Variants of a minibinder against regulatory protein RecX

The target was regulatory protein RecX from Burkholderiales: MNHKPLSLKARAIALLAQREHSPSELRRKLLHIENERRRQESMREGKESVDDDSTSAAPELVDELLSWLQAQGYLDESRFVESRLHARASRFGNSRIKQELAQHRLSLNAEQWQTLKATELERARQVWRRKFGLSAEVDAELDADGQSDVAAPSGAELAAMRAKQGRFLVQRGFAPEVIRQVLRGGSAGED

The starting design was an 87-residue minibinder: PPERLVMEEGVPARLPDSPIIWFARVIRVSPDRRTATLLVAHLDPETDEANPENVPATPLDDGRRAVGVATDPDGRPVEIHLRRRPD

In silico complex, binder last:
């Protein structure tokens, strides 16, 4: 078991060892940790004889530590962005990924943006296939003998299915042109 | 021969009879999966001194482990045997 409470620096390093963090995310965690530490210390010393000013000093201590962590390479915005792209690209479109990074006050560089633009259609097809694609596998198996004769959807039913699928892909943040190409891909290649 | 430290990614570890706390994580794996980079740090809890190091490492067991050599506070090598998290 650990025998001594870890310092704020040690807590920060331990967090970064578990996964990448954005500076804004880590700042919030460290402020919470430091404010709680100061509250506990104030209570042991007889409450708030000096506490209002000590609370205001926590942001300066934390910001100094964040700068040191970045200078040492423990905290790295580029690694965070790459980690988040890896985690999100298989499930979401470019608009939602950009929105999430903006919440961390981060943005994509030109190379990252180029890659996301170049891959969005294929990523959308994979998301669509996972959610709706069972019929493609069933159709392949059933074409052996006649399930292709069963219950082909009417034009109205197909349109309703496409509308529902489109709304799902919009919710995942895929671009309208990408969604149109995915949903058109249910017909044989005309282009 | 260097001390060996067997540890799990993201879990602090110590060598026997040492107060130094070690942290490590894989931060990069080459496209051909023949090399990796560890972010390794050691922390002395008495002095609060910490020294980060980017450590070249060799992935093993289809990338489930990585081995590299880091430097302790006295400048001596420590062989890090890091087990990666399954995700």

Every structure and every effect on binding described here was computed, not measured.

(1) F23W+N51A was predicted to bind better than the starting design. At position 23, on the binder's second strand, tryptophan covered the same helical patch as phenylalanine had, formed by target Ile13, Ala14 and Ala17. On the fourth strand, Asn51 had only grazed target Tyr74, whereas Ala51 made a backbone hydrogen bond to it. Either the larger ring or the new bond could have helped, and both changes were carried forward.

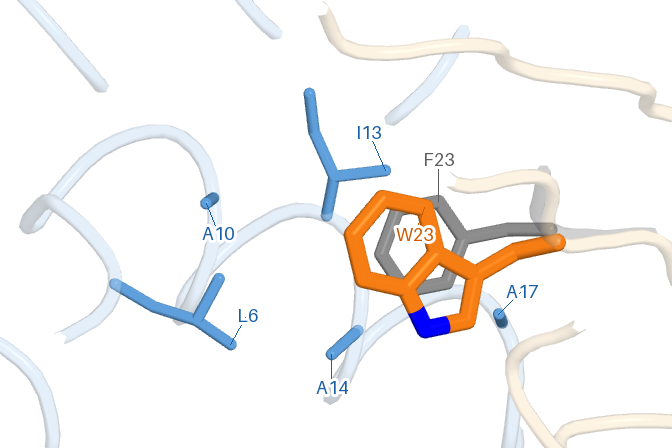
F23W, with the old side chain in gray, the new one in orange, and target Leu6, Ala10, Ile13, Ala14 and Ala17 in blue. Only one of the repeated predictions is pictured each time, with dashes for its possible hydrogen bonds; some don't hold up in repeat predictions, and the text doesn't count them.

(2) P52H underperformed the best design so far by a wide margin in silico. Pro52, on the binder's fourth strand, had rested against target Gln72 and Tyr74, where a helix gives way to a loop. The mutant could not be placed on the target with confidence, so the histidine's contacts were unknown. This design may have relied on the compact, rigid proline ring to seat the strand, and Pro52 was retained.

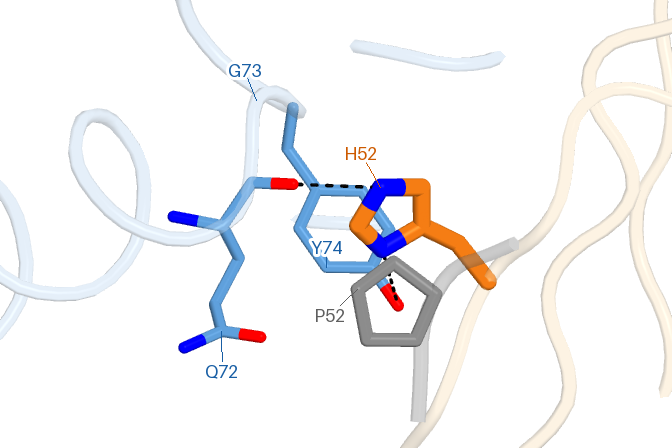
P52H beside target Gln72, Gly73 and Tyr74.

(3) With D48Y, the modelled interface deteriorated. Binder Asp48 had formed a hydrogen bond with target Ser7, while the tyrosine lay against target Lys4 and Leu6 in a shifted pose. Binder Pro52 gained target Ile13 but lost Gln72, and target Tyr74 lost both its packing with binder Ala41 and its hydrogen bond with Ala51. Trading a short polar anchor for a bulky ring apparently disturbed contacts well beyond the changed site, and the mutant was set aside.

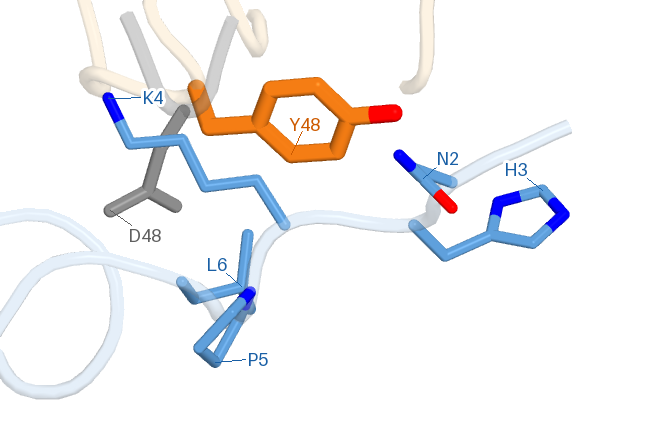
D48Y near target Lys4, Pro5 and Leu6, with the old binder laid onto the new pose.

(4) L39W was predicted to bind far better than the best design so far. Leu39, on the binder's third strand, had touched only target Tyr74. Tryptophan kept that contact and also reached target Leu16 and Ala17, so its broad indole ring probably helped by bridging the helix and the Tyr74 loop. Elsewhere, binder Gly10 gained a backbone hydrogen bond to target Gln18, and binder Leu43 and Asp48 settled against target Lys9. L39W joined F23W+N51A.

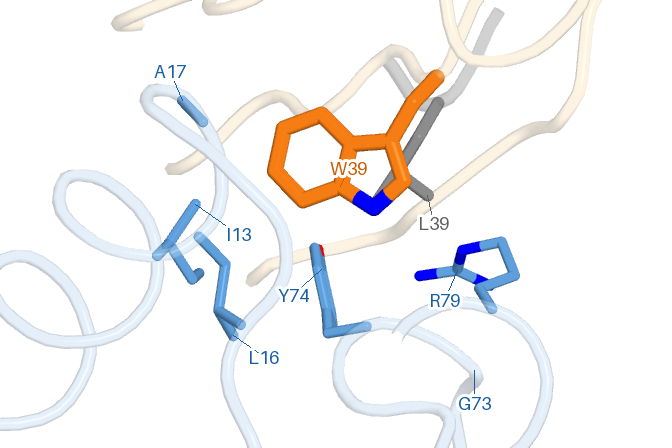
L39W among target Ile13, Leu16, Ala17, Gly73, Tyr74 and Arg79.

(5) A51L+R85A left predicted binding about the same. Binder Leu51 preserved the hydrogen bond to target Tyr74, as was reasonable for a bond made through the main chain. Arg85, in a binder loop, had hydrogen-bonded to both the backbone and the side chain of target Gln18, and alanine made no lasting contact. Those bonds seemed to contribute little, although the two changes could have offset each other. Neither was kept.

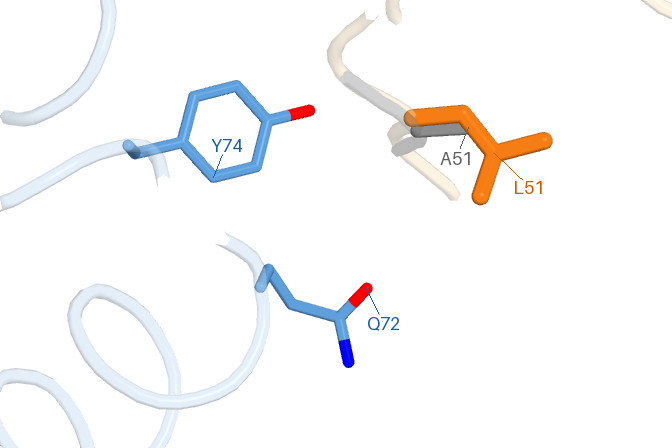
A51L next to target Gln72 and Tyr74.

(6) W39Q+P52Y heavily underperformed in silico. The changes removed the binder indole that had spanned target Leu16, Ala17 and Tyr74, along with the proline that had met target Gln72 and Tyr74. No reliable binding geometry emerged. Polar glutamine was probably a poor substitute for a large hydrophobic ring, but its effect could not be separated from that of the tyrosine. Both changes were dropped.

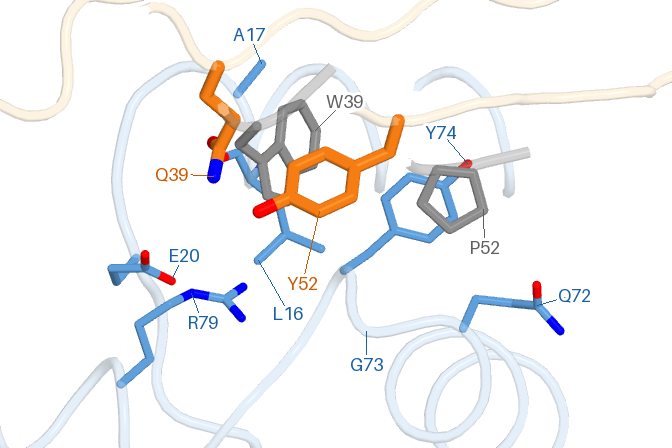
W39Q+P52Y with target Leu16, Ala17, Glu20, Gln72, Gly73, Tyr74 and Arg79.

(7) P52H, now made in the design carrying Trp39, outperformed the best design so far in silico. Where proline had simply leaned on target Gln72 and Tyr74, histidine hydrogen-bonded to the Gln72 backbone and lay against Gly73 and Tyr74. Binder Trp23 extended to target Ala10, and binder Arg25 was no longer close to the like charge of target Arg79. Packing was lost between binder Trp39 and target Leu16, and between binder Ala41 and target Tyr74. Only L39W distinguished this mutant from mutant 2, which suggested that Trp39 steadied the complex enough for histidine to use the backbone of the target. P52H was carried forward.

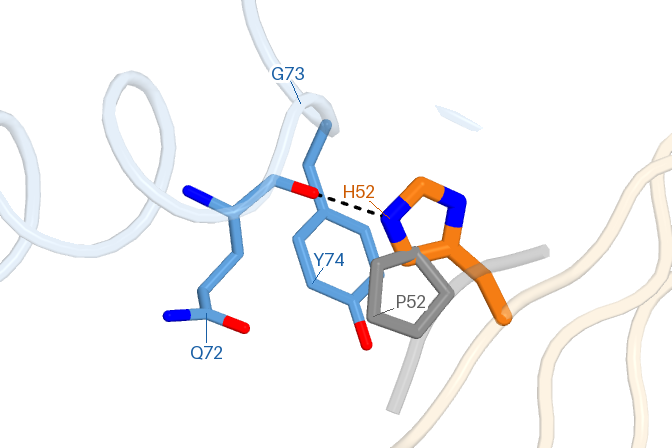
P52H alongside target Gln72, Gly73 and Tyr74.

(8) A51T made no appreciable difference to predicted binding and was not adopted. Like alanine and leucine, threonine at binder position 51 made the backbone hydrogen bond to target Tyr74, so the choice among these side chains appeared unimportant. Binder Trp23 lost touch with target Ala10 at no evident cost.

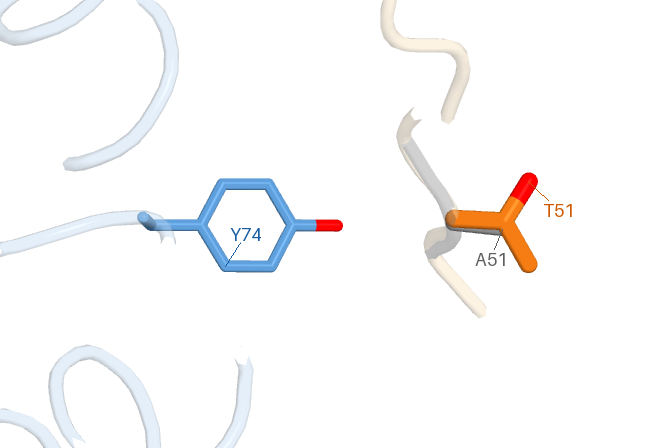
A51T beside target Tyr74.

(9) The modelled interface deteriorated sharply with D48W. Binder Asp48 had hydrogen-bonded to target Ser7 and engaged target Lys9 through both packing and a backbone hydrogen bond. Tryptophan instead met target Leu6 and Ala14, with the binder in a different pose. As with tyrosine, a large aromatic side chain seemed unable to replace a small acidic one at this polar site near the start of the target helix. Asp48 stayed.

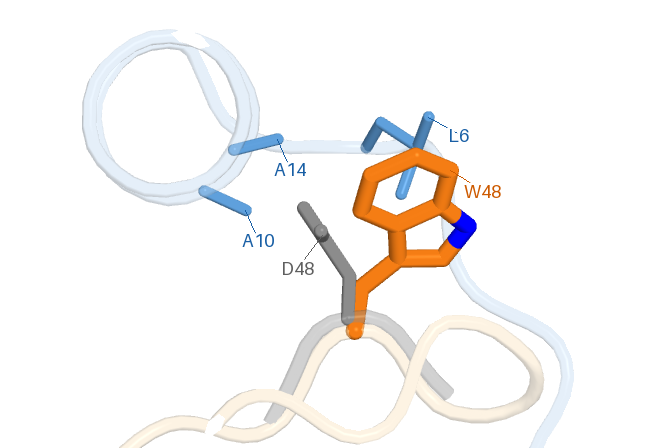
D48W with target Leu6, Ala10 and Ala14, the old binder superimposed on the new pose.

(10) R85Y performed on a par with the best design so far in silico and was not kept. The hydrogen bonds from binder Arg85 to target Gln18 disappeared, and tyrosine found no stable partner. This single change supported the inference from mutant 5 that these bonds were dispensable, perhaps because water can satisfy such polar groups about equally well.

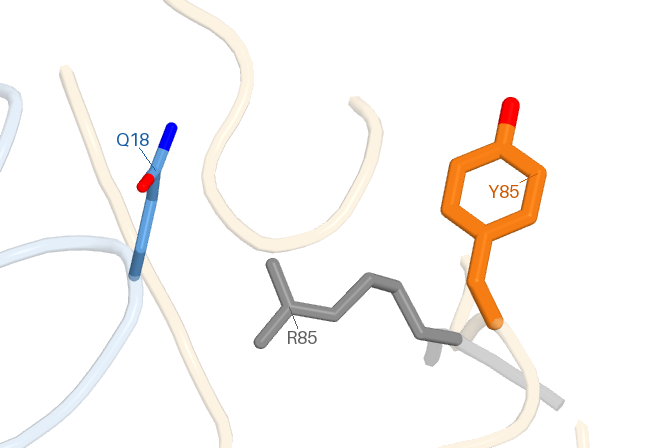
R85Y and target Gln18.

(11) V11A+L43V was predicted to bind about as well as the best design so far. Val11, in a binder loop, had made no persistent contact, and alanine only brushed target Gln18. On the third strand, Leu43 had touched target Lys9 and Ala10, whereas the shorter valine reached only Ala10. Binder Trp39 regained target Leu16, while Trp23 lost target Ala10. These small exchanges either balanced out or mattered little, and neither change was retained.

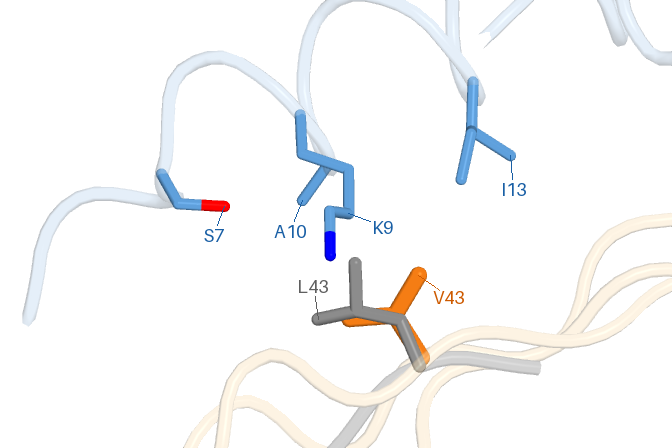
L43V near target Ser7, Lys9, Ala10 and Ile13.

(12) E46Q+D48P was predicted to bind far worse, and no dependable pose was obtained. Binder Glu46 had formed a salt bridge with target Lys4, which neutral glutamine could not reproduce. Binder Asp48 had hydrogen-bonded to target Ser7 and Lys9, and proline offered neither a polar side chain nor a backbone amide hydrogen. It may also have distorted the strand. The loss could not be assigned to either change alone, and both were discarded.

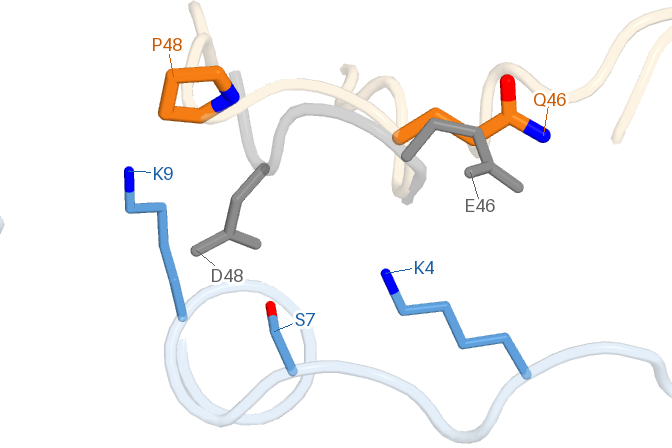
E46Q+D48P with target Lys4, Ser7 and Lys9.

(13) S18G was essentially neutral in silico. Neither serine nor glycine at this binder loop position made sustained contact with the target, and any added flexibility had no apparent effect. Ser18 remained.

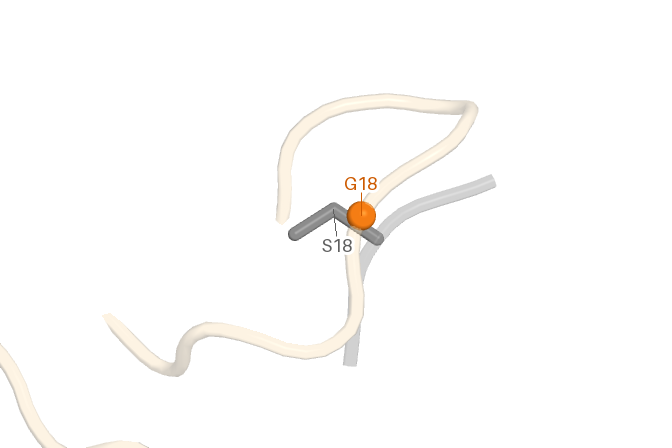
S18G, with no target residue near enough to be drawn.

(14) The reversion W23F left predicted binding much as it was. Phenylalanine still covered target Ile13, Ala14 and Ala17, giving up only Ala10. Binder Arg25 gained packing against target Ala17, and binder Arg85 lost its bond to the backbone of target Gln18. Either ring thus seemed adequate. This hinted that N51A had mattered in mutant 1, although the surrounding design had since changed. Trp23 was kept.

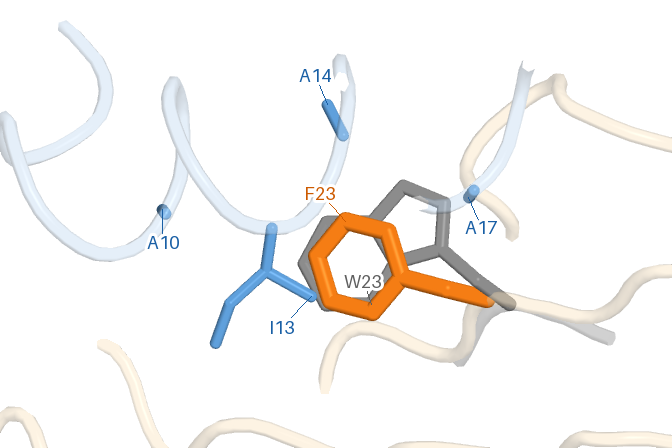
W23F against target Ala10, Ile13, Ala14 and Ala17.

(15) A41K underperformed the best design so far in silico. Ala41, on the binder's third strand, had scarcely reached target Ile13 and Tyr74, while lysine pressed against both and against Ala17. Binder Trp39 gained contact with target Arg79, but Trp23 lost target Ala10, and binder Arg25 lost its hydrogen bond to the target Leu16 backbone and its packing with Arg19. A long, charged side chain probably crowded this largely nonpolar region and was costly to shield from water. The change was rejected.

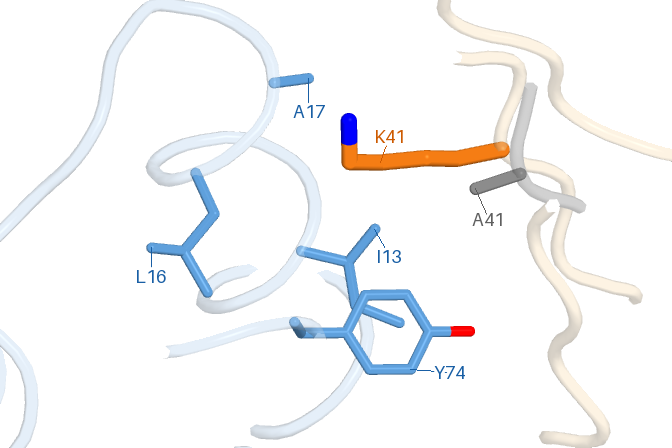
A41K among target Ile13, Leu16, Ala17 and Tyr74.

(16) With W23I, the modelled interface deteriorated greatly. Isoleucine held target Ile13 and Ala14 but not Ala10 or Ala17. Binder Arg25 lost its bond to the target Ala17 backbone and its contact with Arg19, and binder Ala51 lost its bond to target Tyr74. New contacts from binder Pro12 to target Leu6 and Ala14, and from binder Arg14 to target His3, did not compensate. Since phenylalanine had been tolerated, this alanine-rich helix face appeared to need a broad, flat ring, which a branched aliphatic side chain could not supply. The change was not adopted.

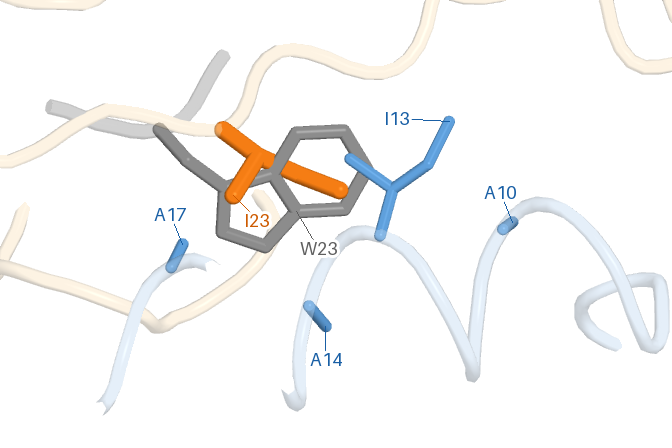
W23I facing target Ala10, Ile13, Ala14 and Ala17.

The best design overall was mutant 7, which carried F23W+L39W+N51A+P52H and was predicted to bind far better than the start, with a confidently modelled interface. Its sequence was: PPERLVMEEGVPARLPDSPIIWWARVIRVSPDRRTATLWVAHLDPETDEAAHENVPATPLDDGRRAVGVATDPDGRPVEIHLRRRPD

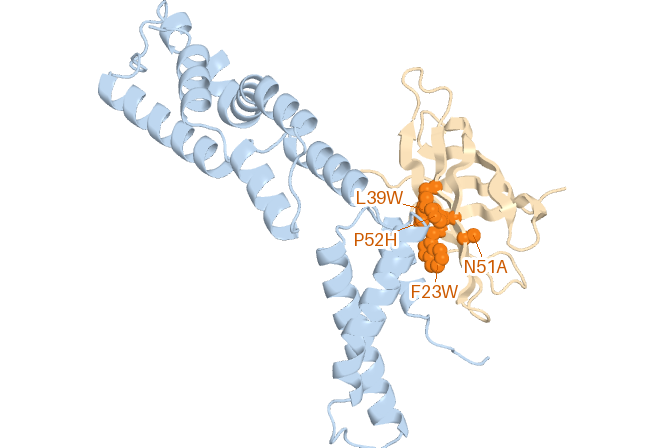
The whole final complex, with the target in pale blue, the binder in pale orange, and side chains that differ from the start as orange spheres.

Against this target, the predictions favored aromatic side chains on the binder's strands: tryptophan or phenylalanine at position 23 over target Ile13, Ala14 and Ala17, and tryptophan at 39 linking target Ala17 with Tyr74. Histidine at binder position 52, bonded to the target Gln72 backbone, was favored only alongside Trp39. The preferred polar anchor was binder Asp48 at target Ser7 and Lys9. Binder Glu46 paired with target Lys4, and binder Arg25 bonded to the backbone of target Leu16 and Ala17, though neither was changed on its own. Binder position 51 bonded through its backbone and accepted alanine, leucine or threonine, while positions 11, 18, 43 and 85 tolerated the changes tried. The predictions disfavored isoleucine at 23, lysine in place of the small alanine at 41, bulky aromatics at 48, and the pairs W39Q+P52Y and E46Q+D48P.